Researcher: The target is the RNA polymerase sigma factor SigD from Nocardiaceae: MTKLQRPDALDGLEVAARHGGAASKARLYCAVRPLAVRRARVELEPHAAELVADAVCRSVVNSVPGRAASDGSLVRLVHSTTRRLIDRTDSKSRIGLPAEIEALPERLREVLIMRLIVGLDVDDTAVVLGRTHAQVLVEQHRALATLSAVAAAAAS

The starting binder is a nanobody: QLQLQESGPGLVKPSETLSLTCTVSGGSIKSLVFYWGWIRQPPGKGLEWIGHINSFGNTKYNPSLENRVTISVDTSKNQFSLKLSSVTAADTAVYYCARGEVFQTYFDHRGQGTLVTVSS

Folding the sequences together gives this model.
């Protein structure tokens, strides 16, 4: 099995954007935007999700010069900003969670959203949700088992 | 129960795009618990993972191929597809579509495979 390649992490793009010009900031914007839009489309109709994603990108990129080393991982800021802007969005733009995901206990639901919908790896998911690597592994397997059991029951 | 069937041209000219479709029966492409992918085996060589896609449209591709590969899903036809651009003789292989459980690093079901030859 090919080991997962470590992509350019947001941390490296953050460093470049802190010290660089418009091109470096645009690269950070482009890396942040997919994370924000995927998360927003879980709960918002497409147009509203695009607006949230753009607002998240502007907020995150503009915050980079003022961030201290003690402020933690940029992926956590992306998540918290996205969550906050979703919460401020007009209720008529909300579509609700997919039914299968909504039925899960909250801890398991959060892990599936980050791992499957947003596409974060285990370590970034752990950072974002405030969990250990081991907890994320256990919780994603439990979430999967729950979804499989529900699917099996519905088919019988 | 679950059946995966590859379809597409068996012969592709160099520099063109290889295009294959996998038809899924006995299961749903929309399932949250599975991802759908492609692997290939060049003559006399081992299996090579190409990439996969989940029901949310998230793709992962083999880094050696990622600039040339696209995997997509057509939920209305219960199908997923592979496009590999700018092919050369090195892309001659038996191509398999496959299913895996999300978070696993292996596929648990595979089609019969289809030979694609890249030749003038």

How does it sit on the target?

Modeller: The complexes are computer models, and every binding outcome is a prediction drawn from them, not a measurement. Numbering runs sequentially along each chain, without an antibody scheme.

The nanobody covers a largely hydrophobic, helical surface. In CDR1, L32 rests against the target's E100, I101 and L147, and V33 against its L144 and L147. In CDR2, F56 meets the target's I101, L116 and I117, while N54 hydrogen-bonds to the backbone of L116, and N58 to that of L116 and I117. In CDR3, V102 touches the target's L116 and L144, and F103 spreads across those plus L112, R115 and Q140.

Researcher: How does binding shift, if at all, with N to R at position 58 of the binder?

Modeller: It is predicted to shift downward. The asparagine's hydrogen bonds to the target backbone go, and the arginine lies against the target's R38 and G119. Losing those bonds while bringing positive charges together probably explains the drop. N58 stays.

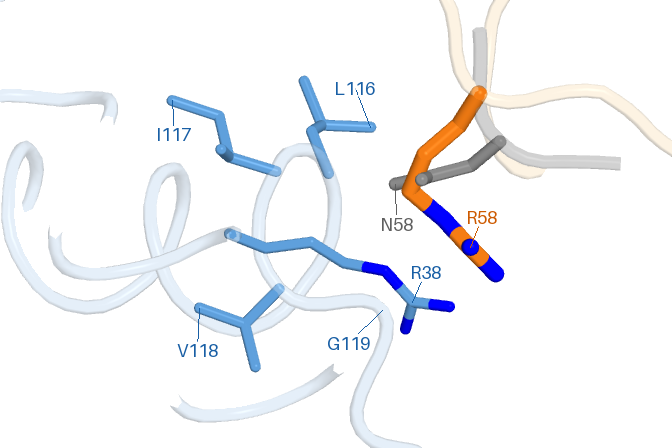
N to R at position 58, with the old side chain gray, the new one orange and target residues, including R38, L116, I117 and G119, blue. In every panel, a dashed line is a polar contact in that particular model; the description keeps to bonds found in a majority of the models.

Researcher: Where does N to Y at position 58, with V to D at position 102, land relative to the starting design?

Modeller: Far below it in predicted binding. No reliable pose emerges, so there are no new contacts to read. Aspartate may be poorly suited to the target leucines that V102 touches, but either mutation could be responsible.

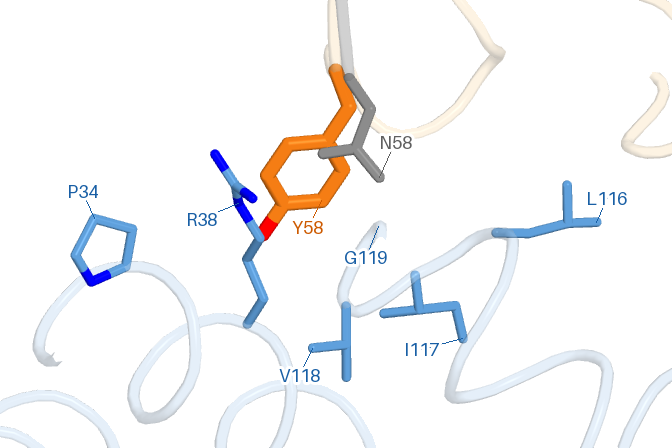
N to Y at position 58, laid onto the earlier design's pose, near target R38, L116, I117 and G119.

Researcher: Can I order Y to V at position 106 without worrying about losing binding?

Modeller: Yes, binding is expected to hold steady. Neither side chain at this CDR3 position makes a lasting contact with the target. The binder's F103 leaves the target's L112, apparently at little cost. The starting design remains the best so far.

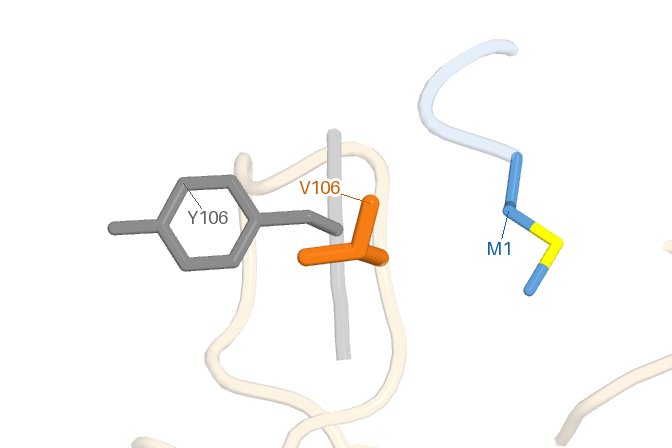
Y to V at position 106, with target M1.

Researcher: Does N to E at position 54, with F to I at position 56, cost us anything?

Modeller: Yes, predicted binding falls. E54 only grazes the target's L116, where N54 makes a hydrogen bond, and I56 keeps just I117 of the phenylalanine's partners. As the pose moves, the binder's N58 loses its backbone bonds and F103 leaves target L112, although L32 gains a backbone hydrogen bond to target E100. CDR2 seems less well anchored, but the mutations can't be separated.

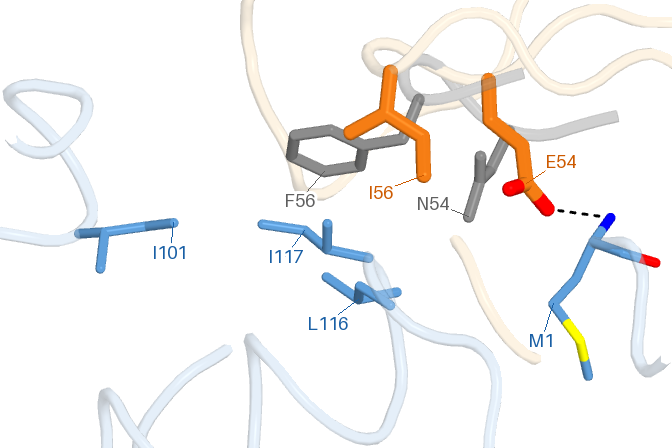
N to E at position 54 and F to I at position 56, with target I101, L116 and I117.

Researcher: Quick check on F to Y at position 56: gain, loss or wash?

Modeller: A predicted gain, making this the best design so far. The tyrosine keeps the target's I117 but gives up I101 and L116, and the pose adjusts so that the binder's L32 reaches L116. The added hydroxyl shows no hydrogen bond to the target, so the benefit may come from the new seating.

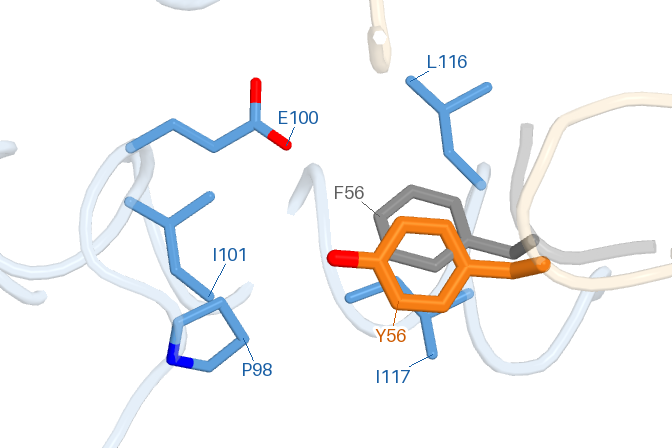
F to Y at position 56, with target P98, I101, L116 and I117.

Researcher: What happens if we go with Y to F at position 56 and G to N at position 57?

Modeller: Modelled binding gets weaker. F56 regains the target's I101, but the pose moves and the binder's L32 comes off target L116. N57 has no lasting contact, where glycine brushes the target's R38. Undoing the tyrosine's seating is a plausible cause, and Y56 stays.

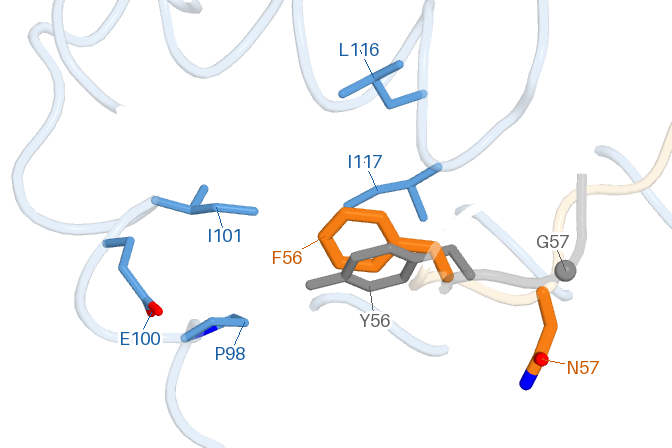
Y to F at position 56 and G to N at position 57, with target I101, L116 and I117.

Researcher: How does binding shift with V to L at position 102?

Modeller: Sharply downward, by the prediction. Leucine touches the same target residues as valine, L116 and L144, but the pose changes. The binder's N54 and Y56 now press against L116, while its F103 loses that contact. The longer side chain may not fit without displacing its neighbours.

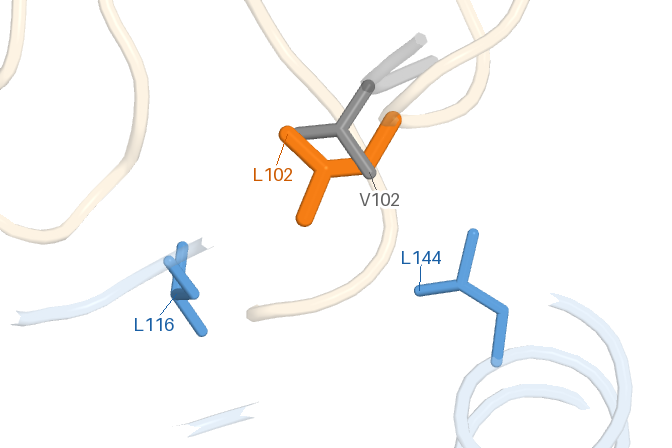
V to L at position 102, with target L116 and L144.

Researcher: Where does G to N at position 57 alone land relative to the best design so far?

Modeller: On par in predicted binding, so G57 stays. Both residues merely skim the target's R38. This points to the return of phenylalanine at position 56 as the cause of the drop when those mutations come together.

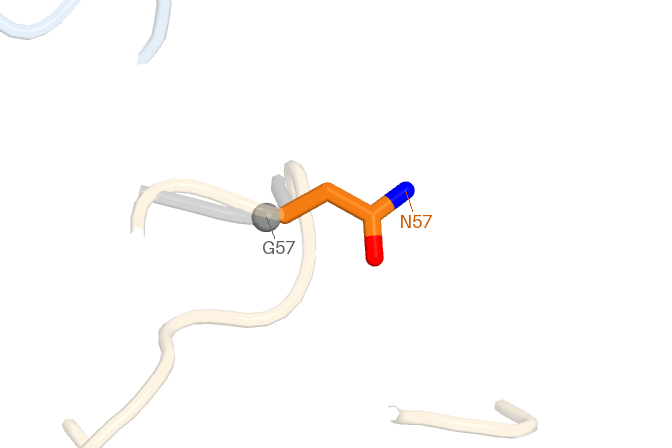
G to N at position 57, with no target residue close enough to be drawn.

Researcher: Can I order L to M at position 32 with N to I at position 58 without losing binding?

Modeller: Yes, binding is expected to improve, and both carry forward. M32 gives up the target's L147, keeps L116, reaches I101, L112 and I117, and makes a backbone hydrogen bond to E100. N58, by now hydrogen-bonded to the target's R38 as well as its backbone, gives way to an isoleucine nestled against target R38, I117 and G119. Broader nonpolar contact may outweigh the lost bonds, though neither mutation can take the credit alone.

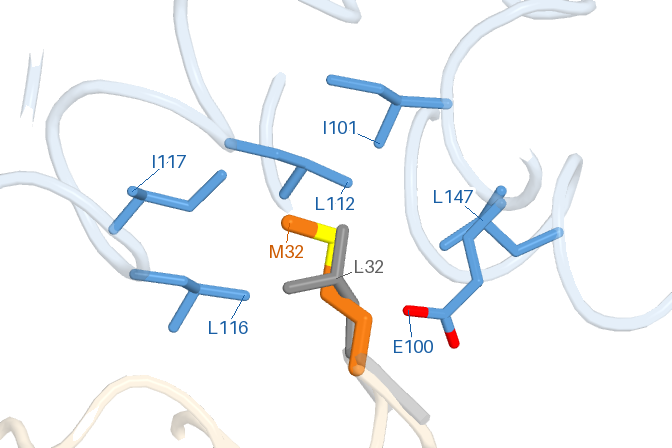
L to M at position 32, with target E100, I101, L112, L116, I117 and L147.

Researcher: Does I to L at position 58 cost us anything?

Modeller: No cost; predicted binding holds. Leucine keeps the target's R38, I117 and G119 and adds L116. This spot seems to accept either shape of a hydrophobic side chain this size. With no clear gain, I58 stays.

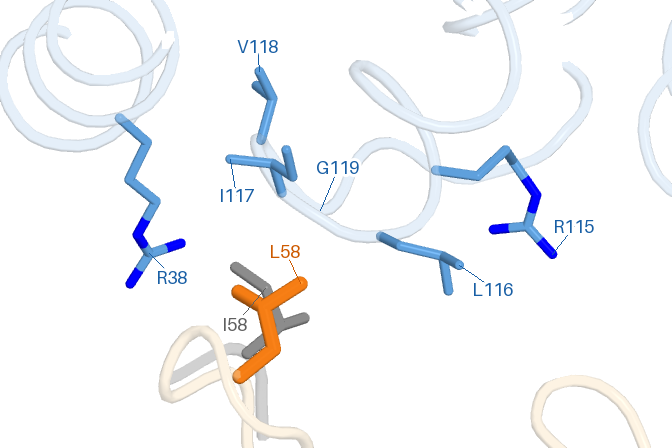
I to L at position 58, with target R38, L116, I117 and G119.

Researcher: K to R at position 30 with S to R at position 31: gain, loss or wash?

Modeller: A predicted wash. Both positions only brush the target's E100 before and after, and R31 also grazes its A151. Neither arginine forms a salt bridge with that glutamate, which may be why the extra charge does so little. Neither is kept.

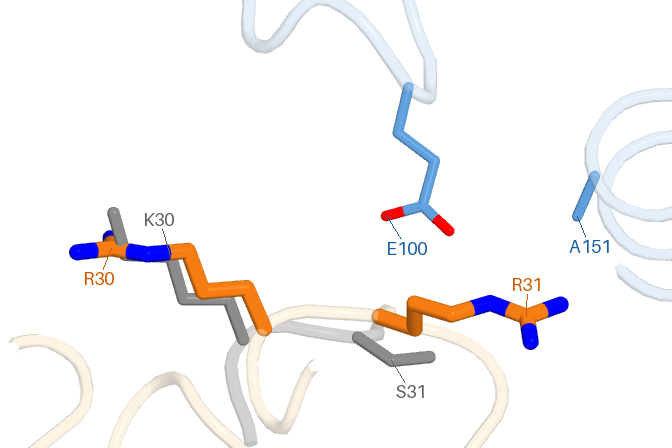
K to R at position 30 and S to R at position 31, with target E100 and A151.

Researcher: What happens with M to L at position 32 and F to E at position 103?

Modeller: Predicted binding improves, giving a new best design so far. L32 returns to the target's E100, L116 and L147, without methionine's wider reach. E103 leaves the phenylalanine's target partners R115, L116 and Q140, keeps L144, and lies against H141 with a hydrogen bond to it. That polar pairing is an appealing explanation, but the glutamate isn't tested alone.

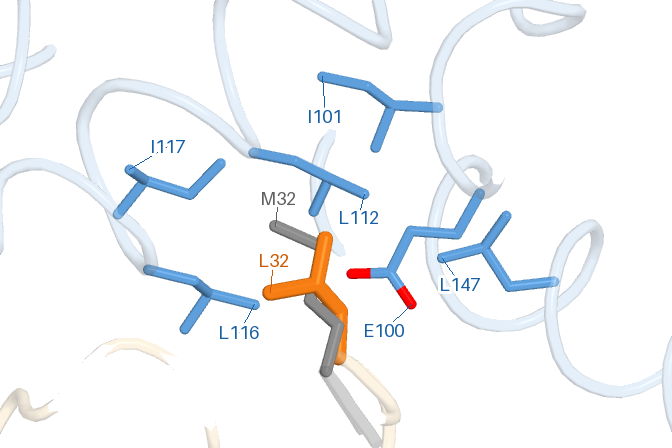
M to L at position 32, with target E100, I101, L112, L116, I117 and L147.

Researcher: Does binding shift with V to Y at position 102?

Modeller: It shifts downward in the model. Valine now touches only the target's L144. Tyrosine adds L116, but the binder's L32 loses target L147. As with leucine, extra bulk here appears to disturb contacts elsewhere.

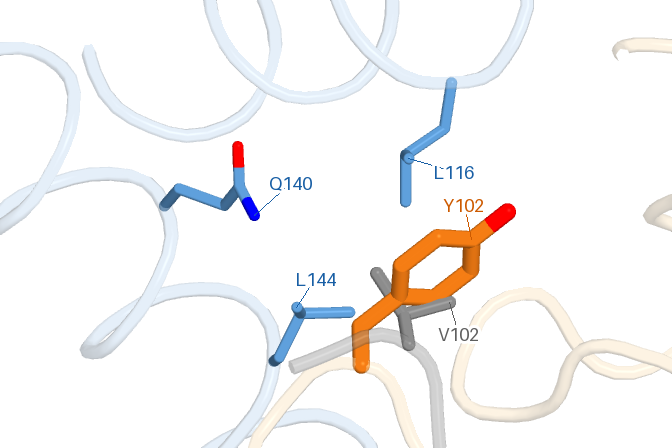
V to Y at position 102, with target L116, Q140 and L144.

Researcher: Where does Y to R at position 56 land against the best design so far?

Modeller: Below it, as predicted binding goes. Both side chains rest on the target's I117, so the contacts don't explain the difference. A rigid aromatic ring may simply cover that hydrophobic residue better than a flexible, charged chain.

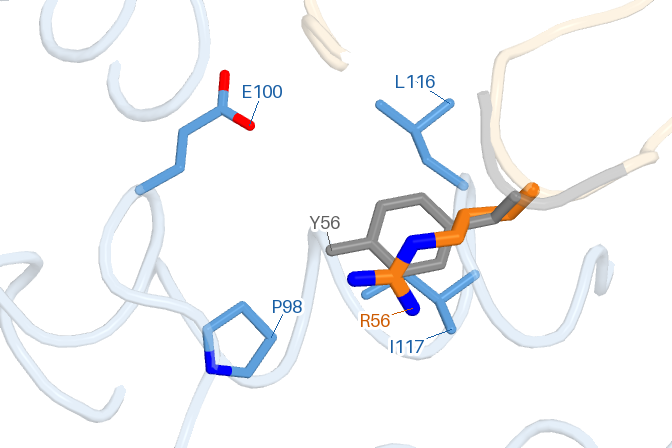
Y to R at position 56, with target P98, E100, L116 and I117.

Researcher: Can I order Y to F at position 56 with Y to G at position 106 without losing binding?

Modeller: No, binding is expected to drop. F56 keeps the target's I117 and adds P98, while the binder's V33 loses target L147. Position 106 still has no lasting contact. The result fits the earlier preference for Y56, but glycine could also loosen CDR3.

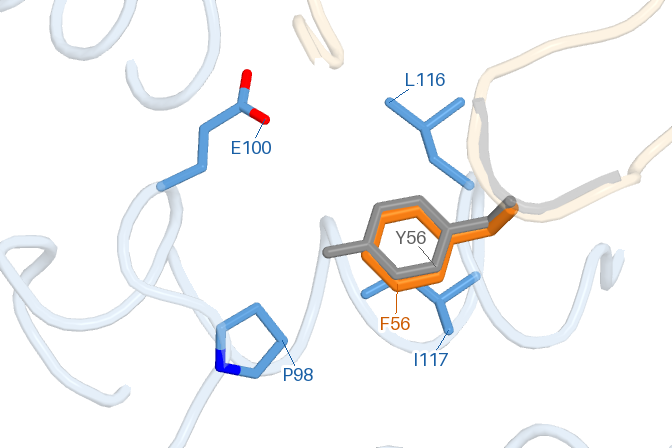
Y to F at position 56, with target P98, E100, L116 and I117.

Researcher: Is there any cost to L to H at position 32 with V to I at position 102?

Modeller: Yes, a large predicted loss. H32 keeps the target's E100 and L147 but loses L116, which I102 now touches along with L144. In the altered pose, the binder's V33 leaves target L147 and its I58 leaves target G119. Its Y56 gains target L116 and its K60 hydrogen-bonds to the G119 backbone, apparently without compensating. A more polar residue at 32 and more bulk at 102 could both contribute.

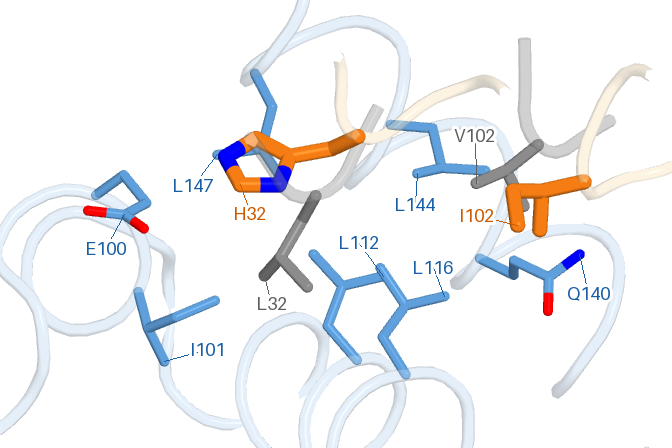
L to H at position 32 and V to I at position 102, with target E100, L116, L144 and L147.

Researcher: Quick check on K to R at position 30 with I to V at position 58: gain, loss or wash?

Modeller: A predicted loss. Position 30 still just skims the target's E100, while the shorter V58 keeps target G119 but no longer reaches R38 or I117. Valine is the likelier cause, since R30 also appears in an earlier design with unchanged predicted binding.

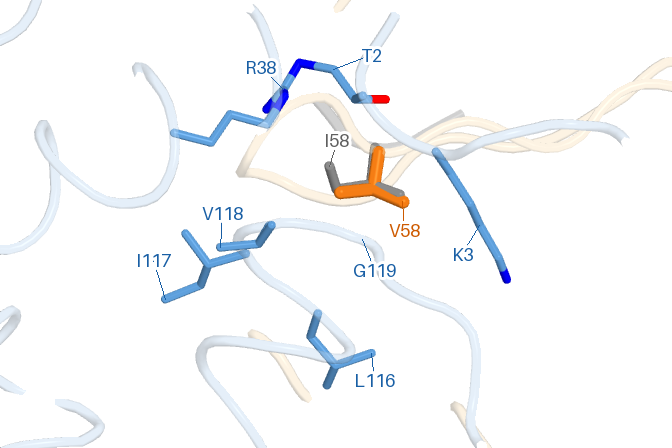
I to V at position 58, with target R38, L116, I117 and G119.

Researcher: What happens if we go with N to V at position 54 and I to S at position 58?

Modeller: Computed binding gets much weaker. V54 touches the target's L116, but its side chain cannot make asparagine's hydrogen bond. S58 trades isoleucine's nonpolar contacts for hydrogen bonds to the target backbone at L116 and I117, and the binder's L32 loses L116. The new bonds seem not to repay those losses, though each mutation's share is unknown.

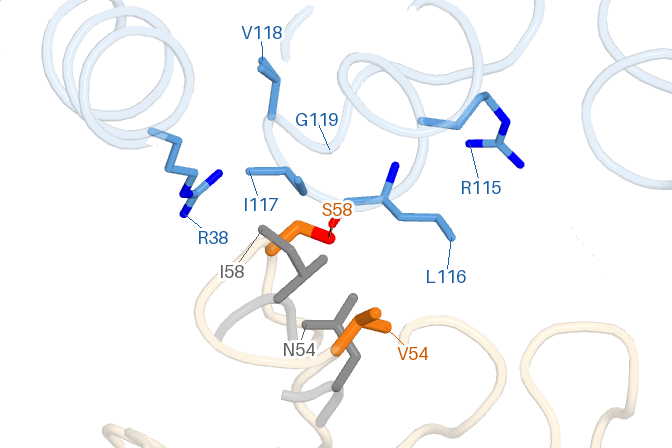
N to V at position 54 and I to S at position 58, with target R38, L116, I117 and G119.

Researcher: Which design is best overall?

Modeller: The one carrying F to Y at position 56, N to I at position 58 and F to E at position 103, with position 32 back at leucine. Its predicted binding is far better than the starting design's, and its interface is modelled with confidence.

Its sequence is: QLQLQESGPGLVKPSETLSLTCTVSGGSIKSLVFYWGWIRQPPGKGLEWIGHINSYGITKYNPSLENRVTISVDTSKNQFSLKLSSVTAADTAVYYCARGEVEQTYFDHRGQGTLVTVSS

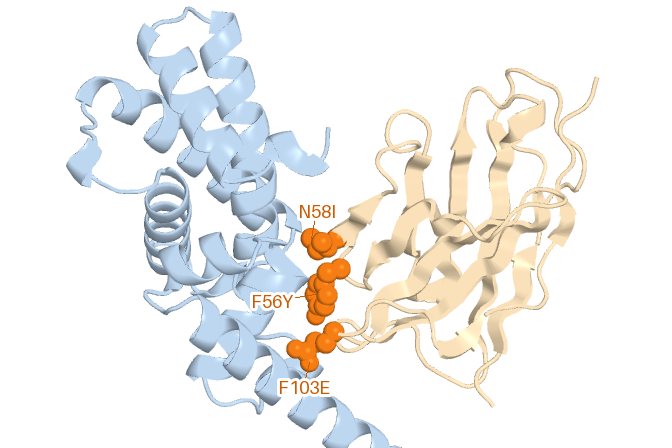
The whole final complex, with the target pale blue, the binder pale orange and the side chains that differ from the start as orange spheres.

Researcher: What does this target want from a binder?

Modeller: The predictions favor well-sized hydrophobic side chains over the target's L116, I117, L144 and L147, supported by specific hydrogen bonds. In the binder's CDR1, that means leucine or methionine at 32, beside V33, which is never varied. In CDR2, they favor N54 bonded to the target backbone, tyrosine at 56 over phenylalanine or arginine, and isoleucine or leucine at 58 against the target's R38, I117 and G119. In CDR3, they favor a compact valine at 102, and the best design has glutamate at 103 pairing with the target's H141.

They argue against arginine at 58 beside the target's R38, and against larger residues at 102. Less certainly, because those mutations come in pairs, they disfavor replacing N54, shrinking position 58, histidine at 32, aspartate at 102 and glycine at 106. The mutations tried at the binder's peripheral positions 30, 31, 57 and 106 offer no predicted gain.